The binder covered a mixed surface of a bacterial surface-adhesin protein E-like domain-containing protein: largely hydrophobic strands, flanked by a helix and a proline-bearing loop. The 66-residue minibinder laid its second helix across the strands and loop and set its third against the target's helix. All structures and outcomes here came from computational modelling, and none was measured.

Target sequence: MKIKNVRSIICLVLFFLFANQAWAADWIFYTSSNIGKEYYDKTSIKKVDKNIVSVWIKIILNEDAKTNNFLSLRSIGKAPRHPDMLNHQLMLIEIDCVNDKVKSSHMTINDAKGVVVAPEPKSFIGKWNAIPFDSNADKLKNIVCSAGKSLKTIKK

Starting binder: MTKKEKLEKALEKVIDRFDFPQLMFLRYFQAALLDAADDDDDIEEVMEEFARILERYQPEPYRKRR

A model of the two together, with the target as the first chain:
Amino acid sequence: MKIKNVRSIICLVLFFLFANQAWAADWIFYTSSNIGKEYYDKTSIKKVDKNIVSVWIKIILNEDAKTNNFLSLRSIGKAPRHPDMLNHQLMLIEIDCVNDKVKSSHMTINDAKGVVVAPEPKSFIGKWNAIPFDSNADKLKNIVCSAGKSLKTIKK
Amino acid sequence: MTKKEKLEKALEKVIDRFDFPQLMFLRYFQAALLDAADDDDDIEEVMEEFARILERYQPEPYRKRR
């Protein structure tokens, strides 16, 4: 279809602007833990299988978590220059809403600008773990499994 | 038993002491340690390094008991 007038061009430009906004994260605080403040990206909630929902989470690390992670990375020769460069952790979480299990499929640690400073290890393999009652993972499950009921399964 | 299997067993022994975010950090470092280790490294040395990592993340009550 050829675009022949200004009205059609304006509509196409507005469509691309709105489509780009659909890619922006919407970080919602859901809990604090001994490693920091935890957020989920509301826009990333997807039904990836009949009973499985995925969501990105971000954990903004507190000072103790930065120090402990820095020391652990240093002990294996992978630490950044300073502990403050370990600003937050990003994880793709999958939750089995029927069997009450959780898995992290991807994980990185990033600086304050969002640059990856601790990339996902090559040997990183997520494993399904039981979700304890009233845990931080249980709070996340209750949020994303409720939201997932209204979603259609994404084709693989 | 492989280095991977030994590390998994070490984590499984203490898995109930950690909530999910801390457990994911431990799985991260377990994998990073496997990436850094090669076939020539002693399995005992790899296990000692992971034990030091595990101790760093132990909950305060368990660490004081040891």

## Trial 1: positions 56 and 62

With Arg56Phe and Tyr62Gln, the binder was predicted to hold the target more weakly. Arg56 had lain against the target's Asn68 and Leu71 and hydrogen-bonded to Ser72. Phenylalanine made no lasting contact, and the binder's neighbouring Tyr57 lost hydrogen bonds to Asn68 and Ser72. Position 62 was off the interface either way, so the loss probably arose along this polar helix face. The starting design remained the running best.

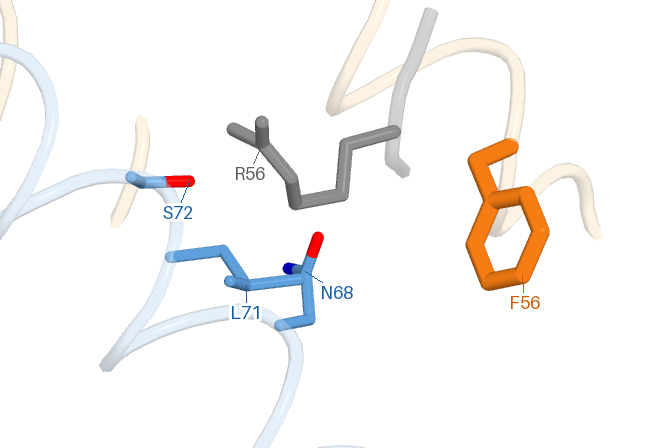
Arg56Phe beside target Asn68, Leu71 and Ser72, with the old side chain gray, the new one orange and target residues blue. Dashes in these pictures mark polar contacts in a single prediction; the text counts only contacts that most of the models share.

## Trial 2: positions 28 and 31

The Tyr28Phe, Ala31Gly form gripped the target about as tightly in the model, and was not kept. Removing the hydroxyl cost hydrogen bonds to the backbone of target Ala118 and Pro119, but the ring stayed seated and also reached Ile109 and Phe124. Glycine only grazed target Pro121, Ser123 and Phe124, where alanine had rested. Gains and losses may have cancelled.

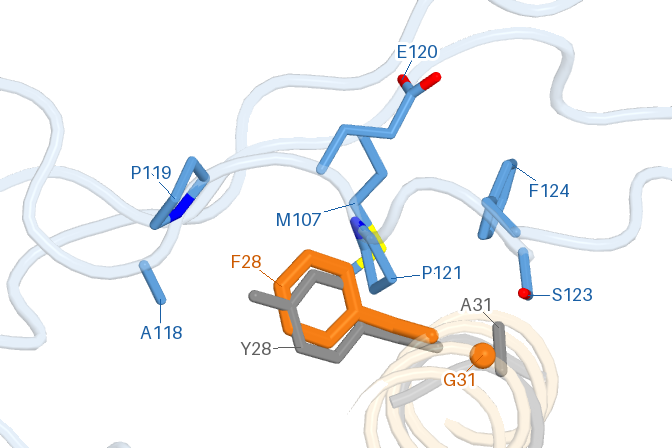
Tyr28Phe and Ala31Gly with target Met107, Ala118, Pro119, Pro121, Ser123 and Phe124.

## Trial 3: positions 25, 29 and 31

Phe25Trp, Phe29Leu and Ala31Gly together probably raised affinity, according to the model, and became the running best. Tryptophan kept phenylalanine's contacts with target Asn69 and Met107, extended to Leu73 and Ile109, and added a hydrogen bond to Asn69, something phenylalanine's ring cannot make. Leu29 retained target Ser72 but released Leu73, Gly31 again touched the loop lightly, and the binder's Ala32 gained target Lys78. No single mutation could be credited.

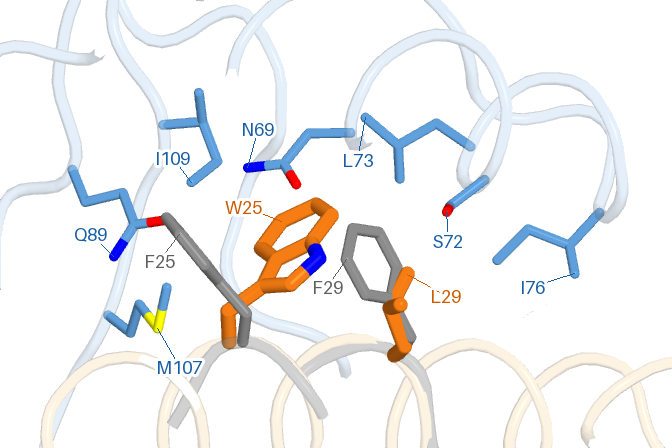
Phe25Trp and Phe29Leu among target Asn69, Ser72, Leu73, Met107 and Ile109.

## Trial 4: positions 8, 28 and 35

Glu8Arg, Tyr28Met and Asp35Glu came out as probably far looser than the running best, with no reliable placement on the target. Tyr28 and Asp35 had both hydrogen-bonded to the backbone of the target's Ala118 to Ser123 loop, while Glu8 only brushed Ile125 and Lys127. Replacing the ring and lengthening the acid may have loosened that loop at both ends.

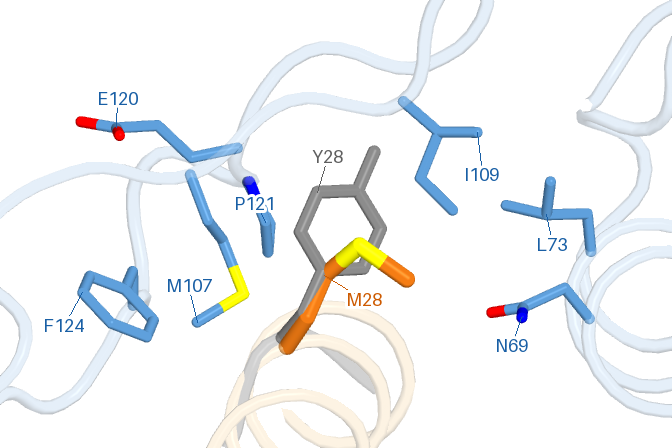
Tyr28Met with target Met107, Ile109, Pro121 and Phe124.

## Trial 5: positions 20 and 28

Given Phe20Ile and Tyr28Gly, the binder was expected to hold the target far more weakly, and the model could not settle on a complex. Phe20 had covered target Ile93, Val102 and Ala137, and Tyr28 had lain against Met107 and Pro121. Removing both rings presumably stripped out much of the buried hydrophobic surface.

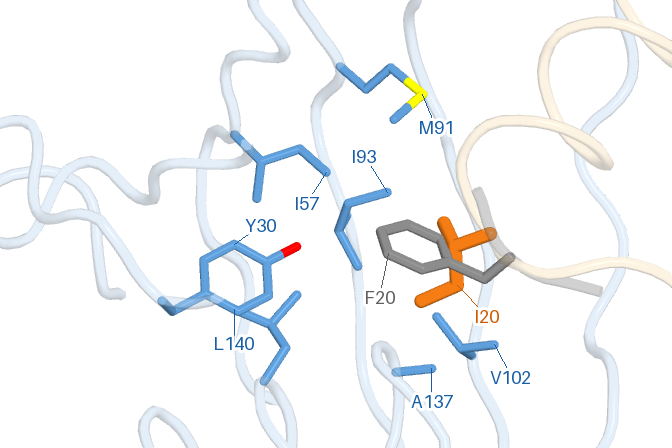
Phe20Ile near target Met91, Ile93, Val102 and Ala137.

## Trial 6: positions 23, 59 and 60

The Leu23Glu, Pro59Leu, Glu60Asp form had a much weaker predicted grip. Glu23 replaced leucine's packing against target Asn129 with a hydrogen bond. In the binder's tail, Leu59 lost proline's faint touch on target Asn34, and Asp60 lost glutamate's hydrogen bond to that residue's backbone. These modest changes did not explain so large a drop, though burying a charge or freeing the backbone at the proline might have contributed.

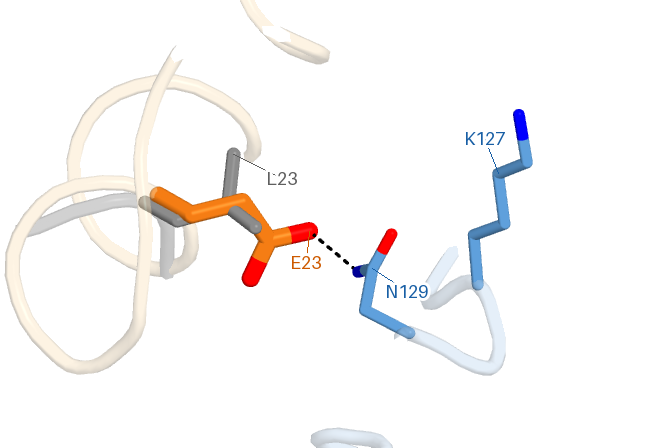
Leu23Glu beside target Lys127 and Asn129.

## Trial 7: positions 35, 60 and 63

Asp35Phe, Glu60Phe and Arg63Lys probably lowered affinity sharply, by the model's estimate, and yielded no trustworthy complex. Asp35 had hydrogen-bonded to the backbone of target Lys122 and Ser123 and to the serine side chain, and Glu60 to the backbone of Asn34. Phenylalanine could replace none of those bonds, a likelier cause than the change to Arg63, which had scarcely reached target Pro132.

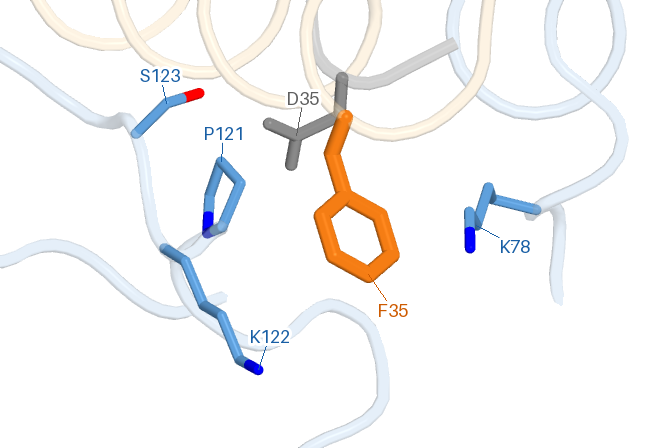
Asp35Phe with target Lys78, Pro121, Lys122 and Ser123.

## Trial 8: positions 12, 24 and 31

For Glu12Trp, Met24Thr and Gly31Tyr, the prediction was much looser binding, without a dependable docked structure. Met24 had nestled against target Met91 and Ser104, Gly31 faced Pro121, Ser123 and Phe124, and Glu12 only skimmed Lys127. Threonine may have been too short to fill methionine's place, and tyrosine too large for the space at the loop.

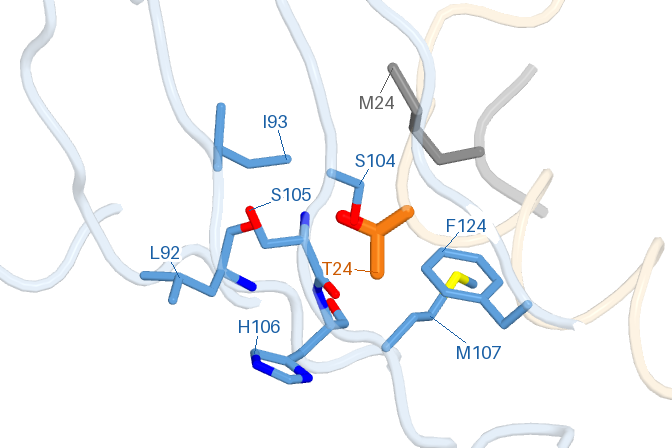
Met24Thr, laid onto the earlier design's pose, near target Ile93, Ser104 and Met107.

## Trial 9: positions 27, 58 and 62

With Arg27Gln, Gln58Glu and Tyr62Arg, the target was held about equally tightly in the model, so the running best stood. Gln27 gave up arginine's packing on target Lys127 but preserved the hydrogen bond to Asn129, suggesting that a positive charge was dispensable here. Position 58 bonded to target Asn34 through its own backbone both before and after, and Arg62 merely grazed Pro132.

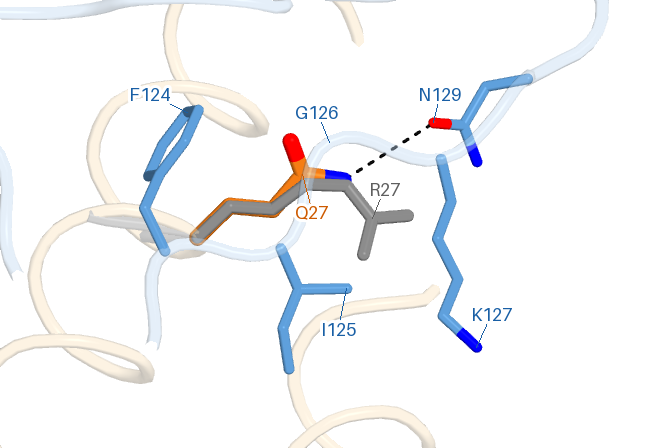
Arg27Gln with target Phe124, Lys127 and Asn129.

## Trial 10: positions 31, 35 and 65

The Gly31Thr, Asp35Trp, Arg65Val form was predicted to grip far less tightly, and could not be placed with confidence. Arg65 had made no regular contact, so suspicion fell on the pair facing target Pro121 to Phe124. Tryptophan could not reproduce aspartate's hydrogen bonds there, and branched threonine may have crowded the loop.

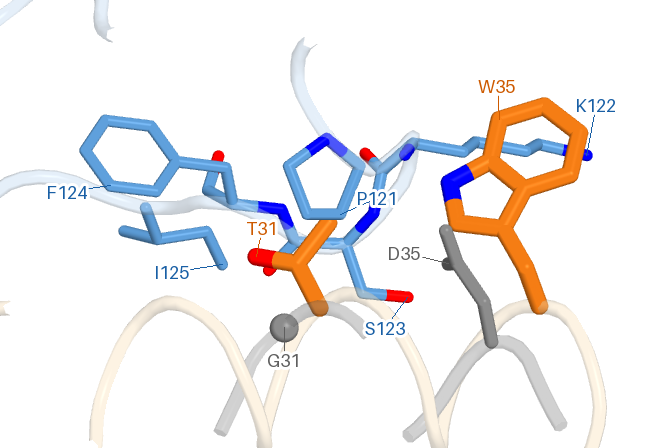
Asp35Trp and Gly31Thr, laid onto the earlier design's pose, beside target Pro121, Lys122, Ser123 and Phe124.

## Trial 11: positions 27 and 56

According to the model, Arg27Glu with Arg56Ser probably reduced affinity. Glu27 hydrogen-bonded to the backbone of target Lys127 but lost arginine's packing there and its bond to Asn129. Short Ser56 no longer reached target Asn68 or Leu71, and the binder's Tyr57 lost hydrogen bonds to Asn68 and Asn69. As in trial 1, replacing Arg56 seemed to unsettle its neighbour.

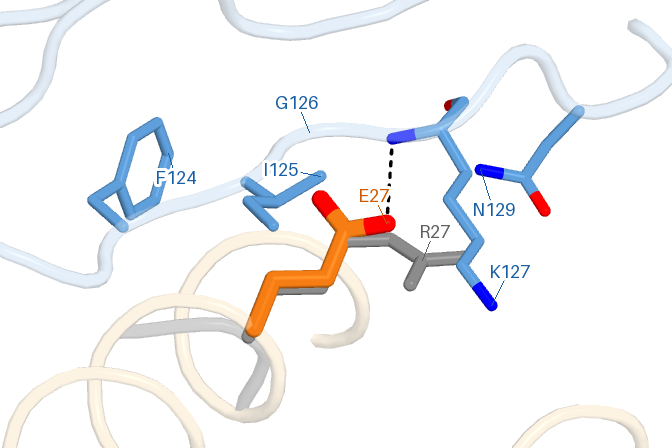
Arg27Glu with target Phe124, Lys127 and Asn129.

## Trial 12: positions 29 and 56

Leu29Phe with Arg56Gln emerged from the model as far looser than the running best. Phe29 added target Ile76 to leucine's contact with Ser72, but the binder's Trp25 came away from Met107, perhaps because the two rings competed for room. Gln56 lost its hold on the target helix, and binder Tyr57 again lost its bond to the Asn68 backbone. Either mutation could have been responsible.

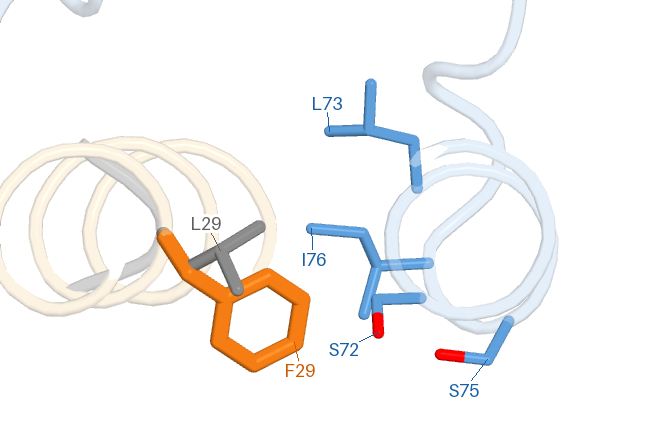
Leu29Phe against target Ser72, Leu73 and Ile76.

## Trial 13: positions 35 and 62

On receiving Asp35Glu and Tyr62Asn, the binder was expected to hold the target more weakly. Glu35 still touched target Pro121 but lost all of aspartate's hydrogen bonds to Lys122 and Ser123, and the binder's Leu34 slipped off Ser123. Position 62 remained out of contact. Since the charge was unchanged, the extra methylene probably carried the carboxylate out of register with the loop.

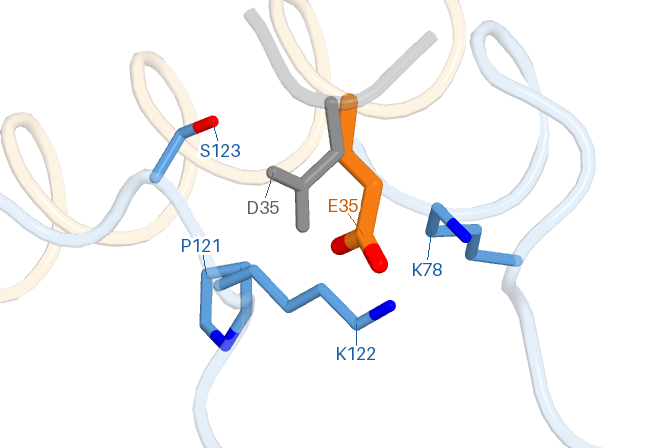
Asp35Glu with target Pro121, Lys122 and Ser123.

## Trial 14: positions 34 and 53

The Leu34Phe, Ile53Thr form gripped about as tightly in the prediction and was set aside. Phe34 rested on target Ser123 as leucine had, while position 53 moved from Ser75 to Asn68. The binder's Phe50 gained target Ser72 and Ile76, but its Ala32, Asp35 and Arg56 each shed a packing contact. The interface appeared to rearrange without net benefit.

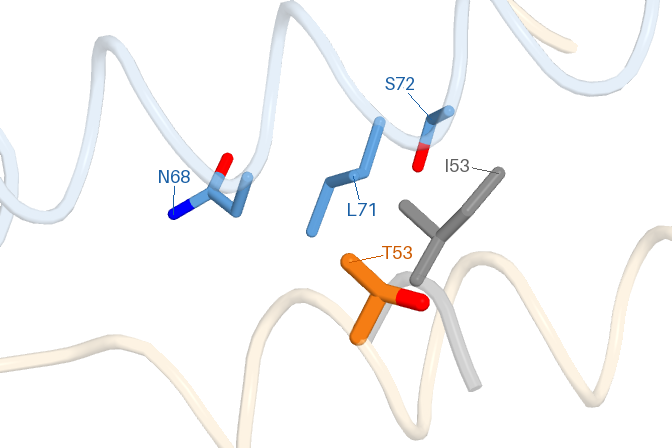
Ile53Thr, with the old binder laid onto the new pose, near target Asn68, Leu71 and Ser72.

## Trial 15: positions 20 and 27

Phe20Ile and Arg27Lys probably cut affinity steeply, the model indicated. Ile20 kept target Val102 and Ala137 and picked up Pro132, but no longer reached Ile93. Lys27 made only glancing contacts, losing arginine's packing on target Lys127 and its hydrogen bond to Asn129. Glutamine had been tolerated at 27 but had kept that bond, so the blame could not be assigned to the missing ring alone.

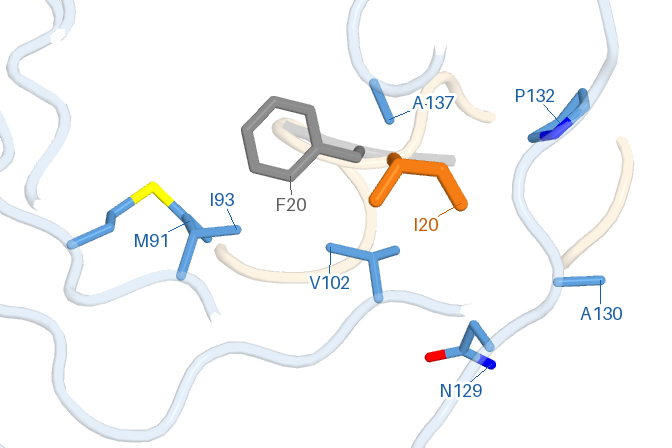
Phe20Ile among target Ile93, Val102, Pro132 and Ala137.

## Trial 16: positions 25 and 63

Trp25Thr with Arg63Lys was predicted to bind more tightly, and became the running best. Threonine gave up tryptophan's contacts with target Asn69, Leu73, Met107 and Ile109 and hydrogen-bonded to Gln89 instead. Lys63 lost arginine's slight touch on target Pro132. Lost packing hardly explained a gain, but tryptophan and threonine each found a polar partner, so hydrogen bonding may have mattered more than bulk at 25. Neither mutation was tested alone.

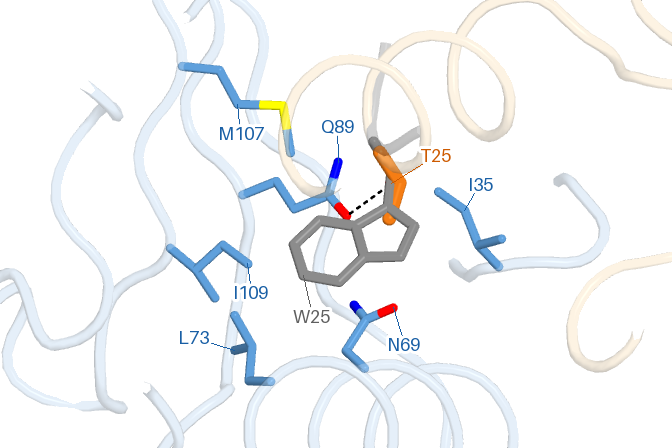
Trp25Thr with target Asn69, Leu73, Gln89, Met107 and Ile109.

## Trial 17: positions 28, 32 and 49

Carrying Tyr28Phe, Ala32Phe and Glu49Gln, the binder held the target more weakly in the model, and the running best stayed. Phe28 touched more of the target but lost the backbone bonds to Ala118 and Pro119. Phe32 added target Leu73 and Ile76, while Gln49 bonded to the Ser75 backbone and lost glutamate's packing on Ser75 and Ile76. The added aromatic contact apparently did not repay the losses.

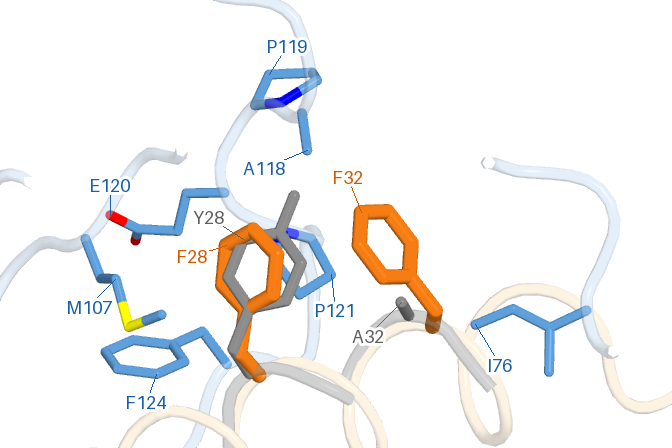
Tyr28Phe and Ala32Phe with target Ile76, Met107, Ala118, Pro119, Pro121 and Phe124.

## Trial 18: positions 28 and 56

The Tyr28Phe, Arg56Phe form had a weaker predicted grip and was not kept. Phe28 again traded its hydrogen bonds for contact with target Ile109 and Phe124. Phe56 this time lay against target Asn68, Leu71 and Ser72 and bonded to Asn68 through its backbone, but lacked arginine's bond to Ser72. Because Tyr28Phe had been tolerated in trial 2, position 56 was the likelier cause, although the background had since changed.

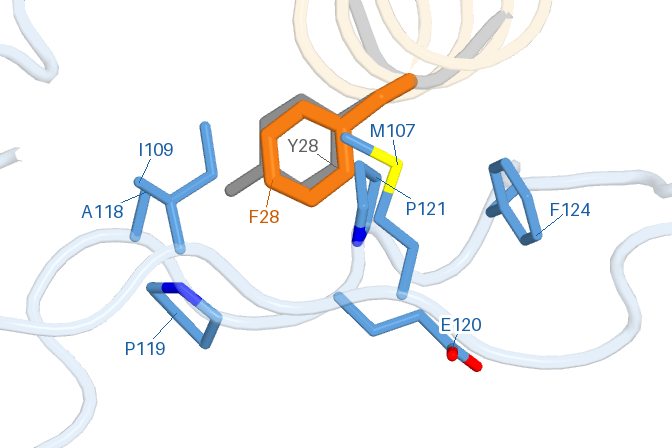
Tyr28Phe with target Met107, Ile109, Ala118, Pro119, Pro121 and Phe124.

## The final design

The best design overall came from trial 16 and differed from the start by Phe25Thr, Phe29Leu, Ala31Gly and Arg63Lys. Its interface was modelled with confidence, and its predicted binding was far better than the starting design's.

Final binder: MTKKEKLEKALEKVIDRFDFPQLMTLRYLQGALLDAADDDDDIEEVMEEFARILERYQPEPYKKRR

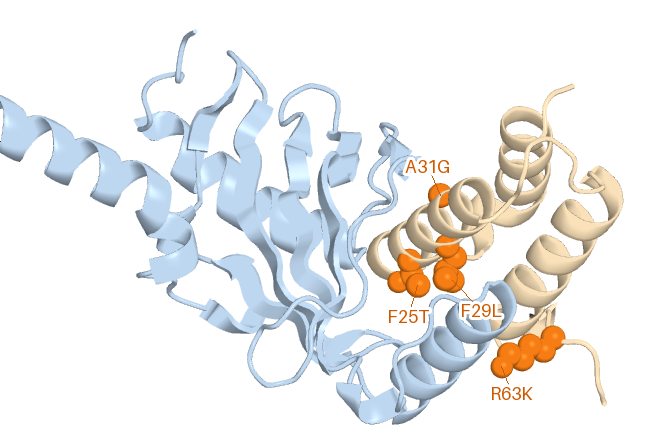
The final complex, with the target pale blue, the binder pale orange and side chains that differ from the start as orange spheres.

## What this target wants

The predictions favored a hydrophobic centre held between precise polar contacts, though mutations always came in groups and individual roles remained inferences. On the target's strands, they favored the binder's aromatic Phe20 over Ile93 and Val102, and its long, flexible Met24 against Met91 and Ser104. Small, polar Thr25 suited target Gln89.

At the target's loop, the predictions favored a ring at binder position 28, with tyrosine adding backbone hydrogen bonds, along with glycine or alanine at 31 and a short aspartate at 35 for Lys122 and Ser123. Along the target's helix, they favored binder Leu29 and Glu49, with Arg56 and Tyr57 engaging Asn68, Asn69 and Ser72. Binder positions 27, 34 and 53 allowed some variation.

The changes to avoid, on these predictions, were losing the ring at 20 or 28, adding bulk at 31, lengthening or replacing Asp35, and substituting Arg56. Extra contacts from a larger side chain were no guarantee of better predicted binding.